A binding site that mixes exposed aromatic rings with polar and charged loops poses a problem of balance. A binder must cover the rings closely enough to displace water, while leaving partners for the polar groups it buries. Here the site belongs to a DUF995 domain-containing protein from Burkholderiaceae, and the binder is a nanobody. All structures and binding outcomes are computed, and none has been checked by experiment.

Target sequence: MIGVLLLAGAALAQTSPANKPIESTHRAGPNGLEGWIESYPFEDGQSYPTTLVIAQGRYVIRRIKGDPFVWRWMFWENGKQVAYQTGSLHFNLWCVLVDIPSGRELAHHDCYRELADDAPAWVKSLQDAR

Starting nanobody: QVQLQESGGGLVQAGGSLRLSCAASGSISSFLEVGWYRQAPGKQRELVAHSVVGRPPNYADSVKGRFTISRDNAKNTVYLQMNSLKPEDTAVYYCNAHKVNPDADVYEYWGQGTQVTVSS

Computed backbone of the complex, before any changes:
């Protein structure tokens, strides 16, 4: 009851959303899809790319959080899938493939080291994206 | 335009300490990732320490427990505290940093390097 006026959360930094994210350029995809990156502020006062957003029509249908960041990304398989890079540029860069309808991870691949000639096509394409 | 400048290198006896500084000049005060690399003559450049915003720092096994990376974001400066130095730590030390824009474009910067020489 009293907790209803709780604005307790409202007076603290945990009121959500505390800040609007900075959006990358939105990129159109097949079948009315679009995607963009959201950057959120960190303790140093700067915003960093942490979230890949996929929308169709007016609806956000996927929000994919990086670990901790999202870098290159692209639609794959005519918009059934999205591929993205995550991790650290120095040490642990991973390529991840996600099924858009289900949100499930379909595959991941080490993208920090030089790719083998027989690396999957989606990995090679992602490394050249952008 | 951002430039990185290392300082604090020099000659030190084994067991000694040095603190390296990497100052950024330019328009922005913070970096996504910063790191220290080193290169000894005839060897490949290797990562020594790195700091990623929002994460604990990471170190090469050969320096764990002896070296500490830290940041002073107000001064746009990254430090490498090097304790219990060994002759094997002799190298040119380079500062490296990355910045990112809202489109997730990454900009990489390197310093010119500072020599550290550890005598036995």
């Amino acid at each position: 009851m009293i907790g209803v006026l709780l604005l307790a959360g409202a007076a603290l930094a945990q009121t959500s959303p505390a800040n609007k994210p900075i959006e990358s350029t939105h990129r159109a995809g097949p079948n009315g899809l679009e995607g963009w990156i959201e950057s959120y502020p960190f303790e140093d006062g700067q915003s960093y790319p942490t979230t890949l957003v996929i929308a169709q029509g007016r609806y956000v249908i996927r929000r994919i959080k990086g670990d901790p960041f999202v870098w290159r990304w692209m639609f794959w398989e005519n918009g059934k899938q999205v591929a993205y890079q995550t991790g650290s540029l120095h040490f642990n860069l991973w390529c991840v493939l996600v099924d858009i309808p289900s949100g499930r991870e379909l595959a991941h691949h080490d993208c920090y080291r030089e790719l083998a000639d027989d690396a999957p096509a989606w990995v090679k394409s992602l490394q050249d994206a952008r | 335009q951002v430039q990185l400048q290392e300082s604090g290198g020099g000659l030190v006896q084994a067991g000694g300490s040095l603190r390296l500084s990497c100052a950024a000049s330019g328009s922005i005060s913070s970096f996504l990732e910063v790191g220290w690399y080193r290169q000894a003559p005839g060897k490949q450049r290797e990562l020594v320490a790195h700091s990623v915003v929002g994460r604990p720092p990471n170190y090469a096994d050969s320096v764990k427990g002896r070296f500490t990376i830290s940041r002073d974001n107000a001064k746009n400066t990254v430090y490498l505290q090097m304790n219990s130095l060994k002759p094997e730590d002799t190298a040119v030390y380079y500062c490296n940093a990355h910045k990112v824009n809202p489109d997730a474009d990454v900009y990489e910067y390197w310093g010119q390097g500072t020599q550290v020489t550890v005598s036995s």

Residues are numbered sequentially along each chain, without an antibody numbering scheme. The nanobody's CDR1 loop meets the target's Y48, F69 and W71 and its S88–H90 segment. CDR2 lies against target residues including F42, P68 and F91, while CDR3 reaches I22, T25, P49 and W71. Every mutation is in the nanobody, and each mutant is made from the baseline, the best design up to that point.

L32I alters a CDR1 leucine that rests against the target's Y48, F69 and W71. Predicted binding by this mutant surpasses that of the starting design. Isoleucine touches the same three rings, so the contacts alone do not explain the gain. Its branch lies closer to the backbone, which may hold it in a better-fitting shape. L32I becomes the baseline.

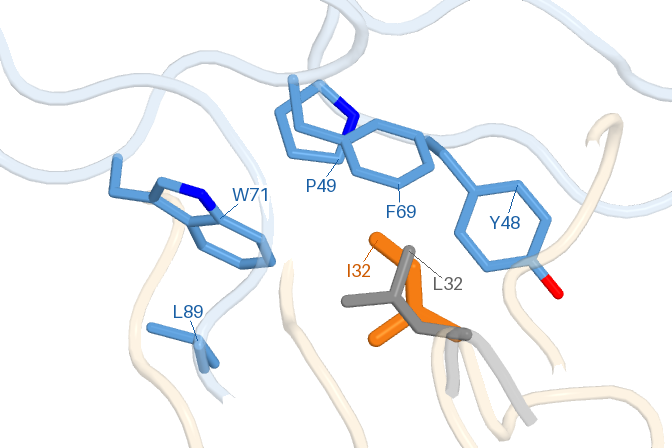
L32I beside target Y48, F69 and W71, with the old side chain in gray, the new one in orange and the target's residues in blue. Throughout, dashed lines are the polar contacts of just the one model drawn; the text goes by what most predictions agree on, which may be fewer bonds.

S29N+E33G+P102M+D103T changes both CDR1 and CDR3. S29 hydrogen-bonds through its backbone to target Y48, and E33 bonds to target S88 and the L89 backbone. P102 lies against target I22, and D103 bonds to target T25. Versus the baseline, the mutant is predicted to bind far worse, and no reliable bound arrangement emerges. Glycine cannot supply glutamate's side-chain hydrogen bonds, but any of the four mutations could contribute.

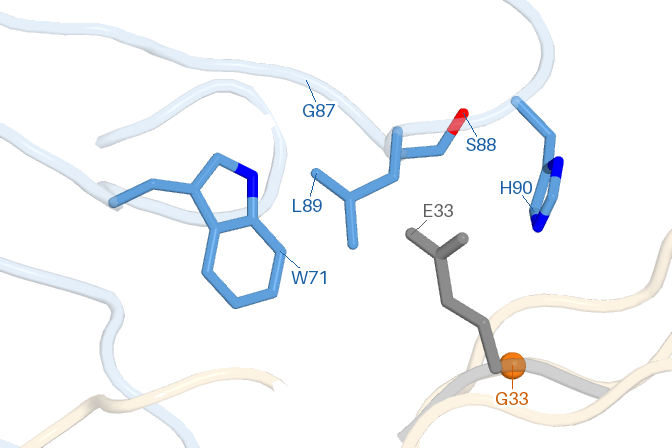
E33G with target S88, L89 and H90.

V53T places a hydroxyl on a CDR2 side chain that contacts target F42 and Y48. The computed comparison with the baseline comes out worse. Threonine has nearly the shape of valine and keeps both contacts, although the nanobody's N96 loses its packing against target H90. The likely cost is moving a polar group out of water and against aromatic rings.

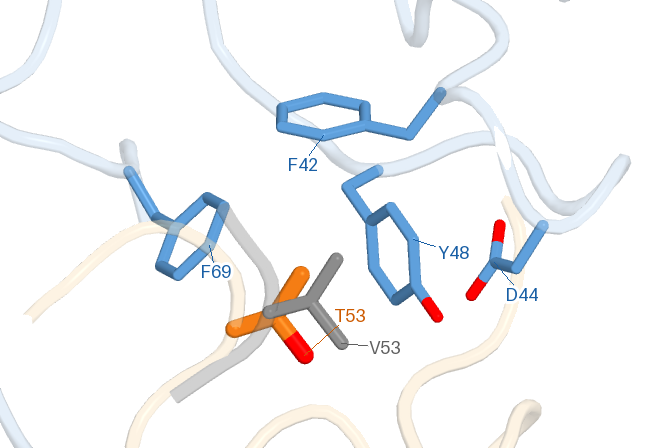
V53T with target F42, D44, Y48 and F69.

I32M+R55D+V100M+D105S replaces I32 at the three rings and V100 against target P49 and W71. It also removes two salt bridges, from R55 to target D67 and from D105 to target R130. Built from the baseline, this mutant is predicted to be much the weaker binder. M32 additionally reaches target P49 and M100 reaches target I37, but both salt bridges disappear, as do the bonds from D103 to target T25. Wider nonpolar contact apparently fails to offset the combined disruption.

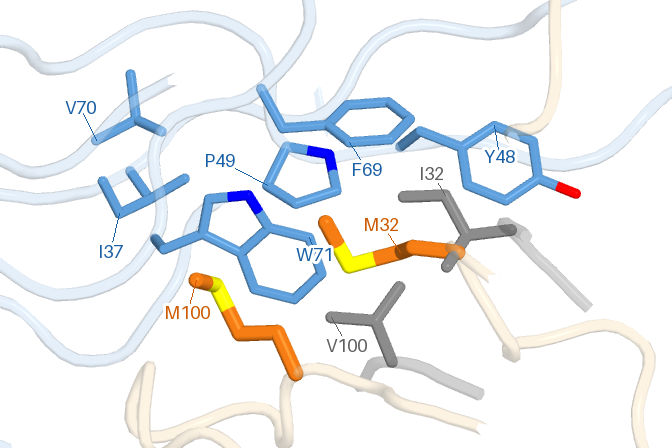
I32M and V100M with target I37, Y48, P49, F69 and W71.

S30W+I32F+E33A+V53M acts on S30, which only grazes target Q46 and Y48, on the ring contacts of I32 and V53, and on the hydrogen bonds of E33. Predicted binding trails that of the baseline by a wide margin. The complex has no dependable model, so the cause is uncertain. Three enlarged side chains may crowd the surface just as alanine removes a polar anchor.

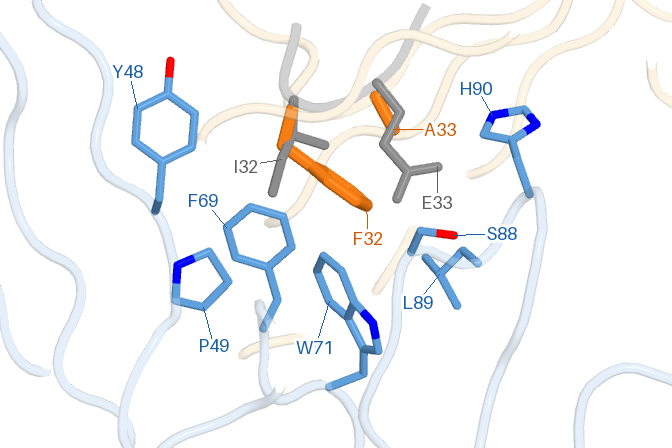
I32F and E33A with target Y48, F69, W71, S88, L89 and H90.

H50E+R55Y+V100I+D105N alters H50, a CDR2 residue lying against target H90 and F91, together with V100 at target P49 and W71 and the two salt-bridging residues. Relative to the baseline, the mutant is expected to bind far worse, and its placement on the target is unresolved. A carboxylate may be a poor substitute for a ring beside F91, though its effect cannot be separated from the others.

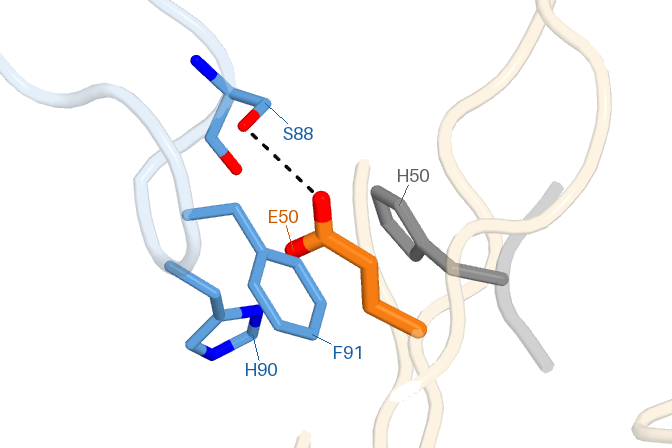
H50E with target S88, H90 and F91.

I32V+V52I+G54D+R55Q shortens I32 at the three rings and changes three CDR2 residues. V52 contacts target F69, G54 lies at the edge of target F42 and E43, and R55 pairs with target D67. Set against the baseline, the prediction is far worse. V32 keeps its ring contacts and I52 adds target S88, but Q55 forms no salt bridge and D54 sits close to target E43. Repulsion between those carboxylates is one plausible contributor.

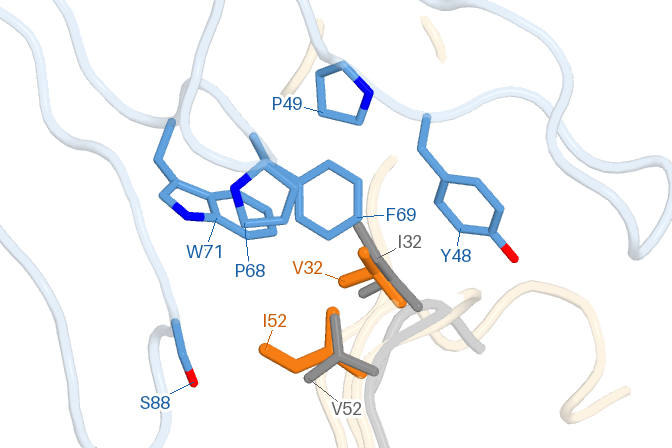
I32V and V52I with target Y48, F69, W71 and S88.

S29N on its own changes the CDR1 serine whose backbone bonds to target Y48. The resulting mutant is predicted to be neither stronger nor weaker than the baseline, which is retained. N29 loses that bond and merely brushes target Q46. The bond therefore seems dispensable, and S29N alone is unlikely to explain the poor showing of the earlier combination containing it.

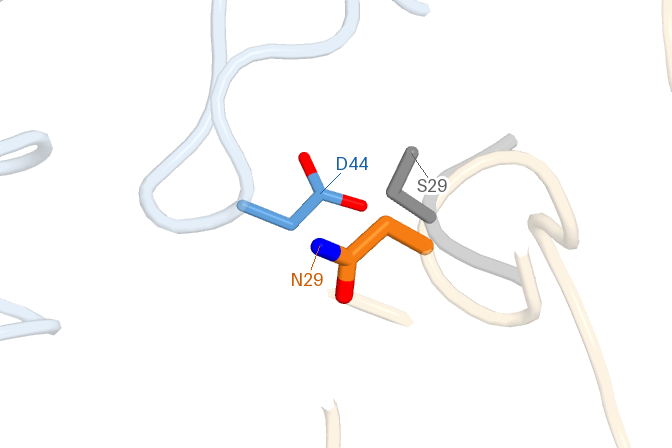
S29N near target D44, with the old nanobody laid onto the new pose.

S29R+S30A+E33P+V52L changes the two serines near target Y48, the glutamate bonded to target S88 and L89, and the valine on target F69. Computed binding falls far below that of the baseline, with no trustworthy complex to inspect. Proline removes the carboxylate and constrains the backbone, so it is a reasonable suspect, but it is not tested alone.

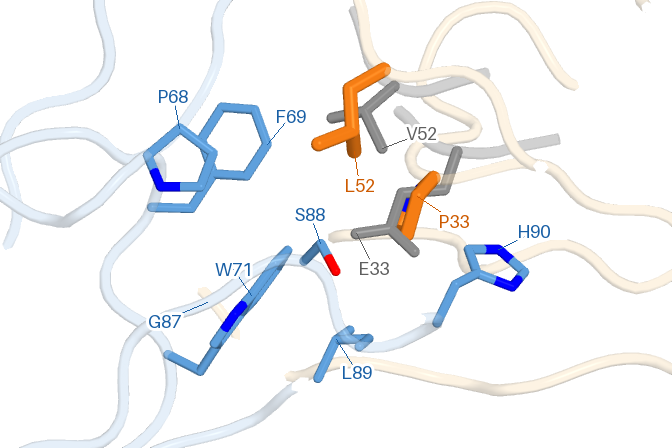
E33P and V52L with target F69, S88, L89 and H90.

I32M, now by itself, replaces the branched side chain against target Y48, F69 and W71 with a longer, unbranched one. Versus the baseline, it is predicted to bind far worse. Methionine still touches all three rings, while the nanobody's A104 loses target P49 and its V53 gains target F69. These small shifts hardly explain so large a decline. The flexible chain may fit less snugly, or lose more freedom on binding.

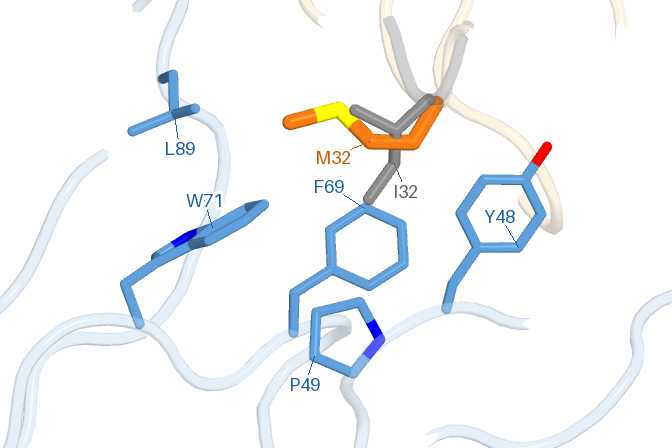
I32M with target Y48, P49, F69 and W71.

S30R+V34M+R55V+H98V spans all three CDRs. S30 scarcely reaches target Q46 and Y48, and V34 has no stable target contact. R55 pairs with target D67 and rests on P68, while H98 contacts target L89 and bonds to H90. The computed comparison with the baseline comes out better, and all four mutations are carried forward.

R30 now lies along target D44 and Q46, with a backbone hydrogen bond to Q46, and its positive charge should suit this acidic loop. V55 keeps the contact with target P68 without a salt bridge, and M34 remains out of steady contact. V98 makes only glancing contact, but the nanobody's E108 now bonds to target H90. No single mutation can be credited, although the old side-chain interactions of R55 and H98 are evidently not essential in this setting.

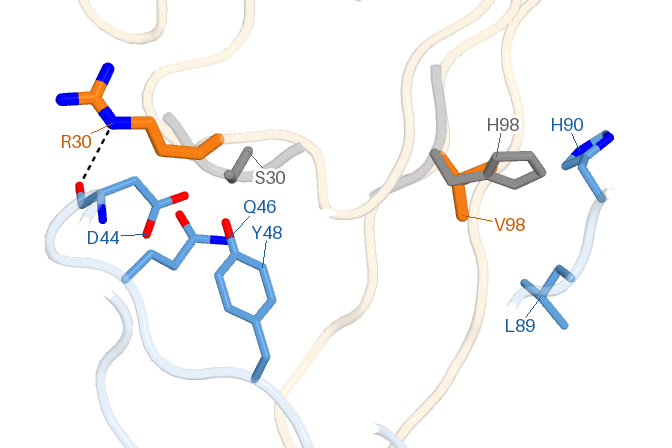
S30R and H98V with target D44, Q46, Y48, L89 and H90.

A104V enlarges a CDR3 alanine that, in the new baseline, falls almost short of target I37 and W71. This mutant is predicted to be the stronger binder. Valine sits against both residues and target P49 as well. Its two extra methyl groups probably fill nonpolar space that alanine leaves open. A104V joins the baseline.

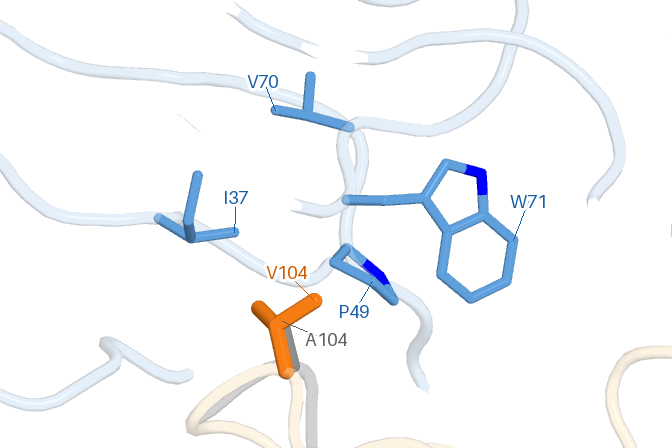
A104V with target I37, P49, V70 and W71.

V52W puts a large ring system in place of the valine that now touches target F69 and F91. Predicted binding lags far behind that of the baseline. Tryptophan adds contacts with target P68, G87 and S88, but other nanobody residues give ground. R30 loses its bond to target Q46, H50 its packing on target H90, and E33 its packing on target L89. The extra bulk seems to unseat its neighbours.

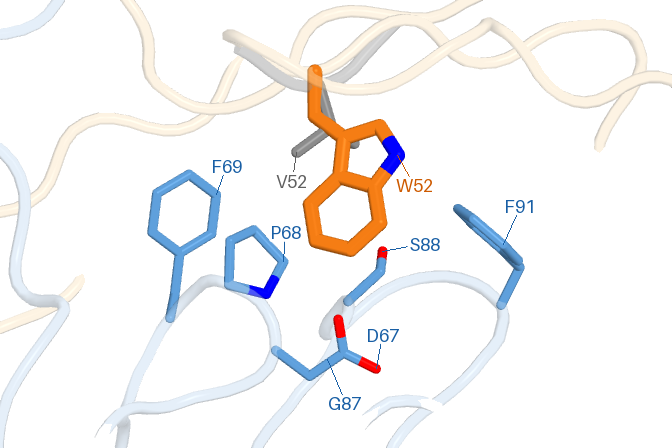
V52W with target P68, F69, G87, S88 and F91.

I32F offers an aromatic side chain where isoleucine meets target Y48, F69 and W71. Compared with the baseline, it is expected to bind far worse. F32 retains the three contacts and gains a backbone bond to target Q46. However, the adjacent E33 loses its packing on target S88 and L89 and its bond to the L89 backbone. The ring probably needs more room than is available and displaces the loop.

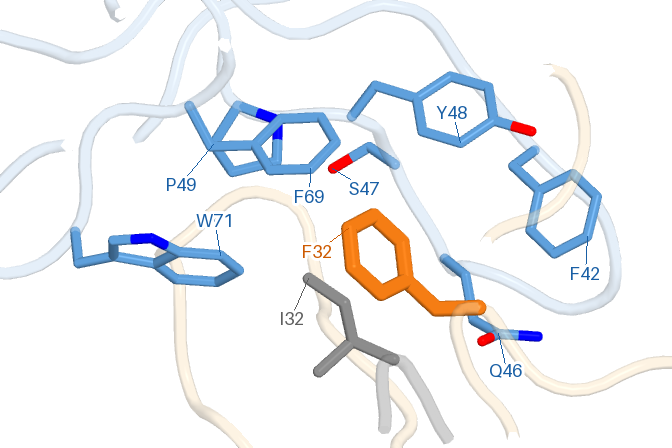
I32F with target Q46, Y48, F69 and W71.

I32M+E33V+G54F+P102E changes I32 at the rings, E33 at target S88 and L89, and P102 at target I22, along with G54, whose backbone now bonds to target E43. Against the baseline, the prediction is far worse. The nanobody shifts on the target: M32 and F54 both reach target F42, and E102 gains a backbone bond to target S47, but V33 has no lasting contact. I32M is already unfavorable alone, and losing the anchor at position 33 may add to the damage.

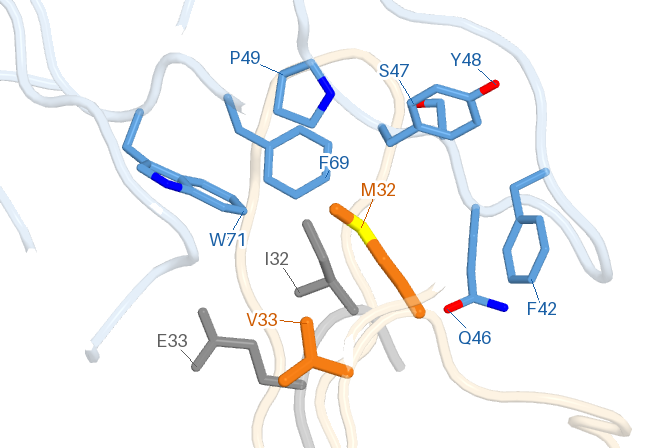
I32M and E33V with target F42, Y48, F69 and W71.

I32L+E33N+H50Q+V52I restores leucine at the three rings and changes E33 at target S88 and L89, H50 at target H90 and F91, and V52 at target F69 and F91. Derived from the baseline, this mutant is predicted to be the weaker binder. N33 bonds to the target backbone at S88 instead of L89, and neither Q50 nor I52 contacts target F91. Thinner coverage of that ring and the return to leucine may both contribute.

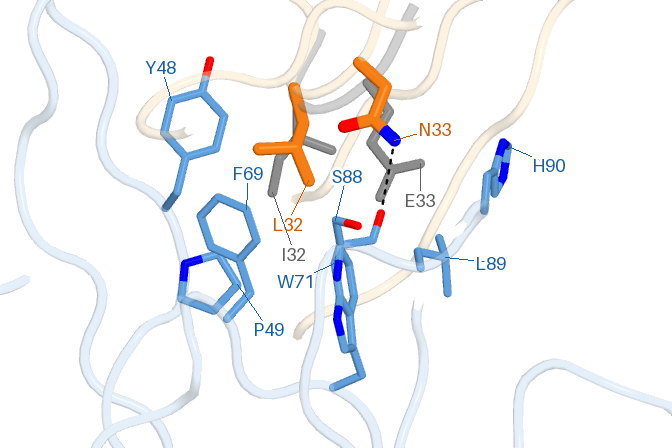
I32L and E33N with target Y48, F69, W71, S88 and L89.

D105P changes a CDR3 aspartate that has no persistent target contact in the current baseline. Predicted binding falls well short of the baseline's. P105 only skims target W71 and R130, while the neighbouring V104 loses its contacts with target I37, P49 and W71. Proline restricts the backbone of the preceding residue as well as its own, which probably pulls the valine out of place.

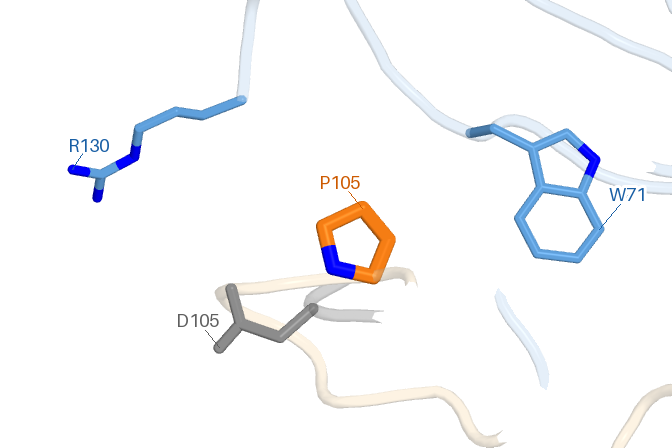
D105P with target W71 and R130.

The best design overall is L32I+S30R+V34M+R55V+H98V+A104V. It is predicted to bind far better than the starting nanobody, and its interface is modelled with confidence.

Final nanobody: QVQLQESGGGLVQAGGSLRLSCAASGSISRFIEMGWYRQAPGKQRELVAHSVVGVPPNYADSVKGRFTISRDNAKNTVYLQMNSLKPEDTAVYYCNAVKVNPDVDVYEYWGQGTQVTVSS

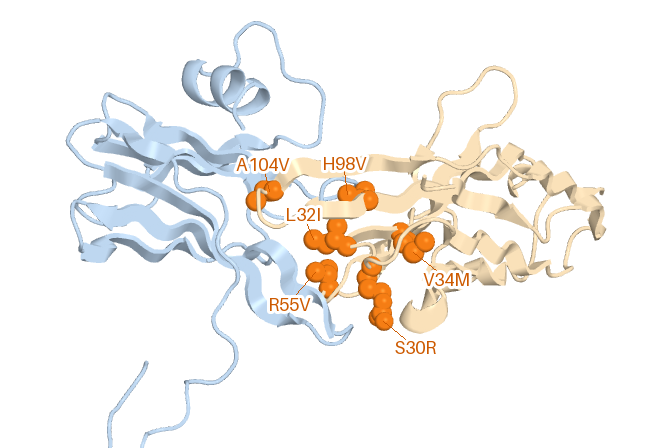
The whole final complex, with the target in pale blue, the nanobody in pale orange and the side chains that differ from the start as orange spheres.

For this target, the predictions favor compact, branched, nonpolar side chains against the aromatic surface. The clearest cases are isoleucine at nanobody position 32, on target Y48, F69 and W71, and valine at 104, on target I37, P49 and W71. Valine is also preferred to tryptophan at 52 and to threonine at 53, while V100 and V106 complete the cover of target W71.

Around this core, the favored design keeps polar partners: E33 for the target's L89 backbone, D103 for its T25, and Y37, N96 and E108 for its H90, with H50 resting on target H90 and F91. Every mutant lacking E33 is predicted to bind worse, although each carries other mutations. Arginine at 30 beside target D44 and Q46 is likewise supported only as part of a group.

The predictions argue against methionine or phenylalanine at 32, great bulk at 52, a hydroxyl at 53 and proline at 105, and more tentatively against a negative charge near target E43. They favor added size where it fills a gap and leaves the neighbouring contacts intact.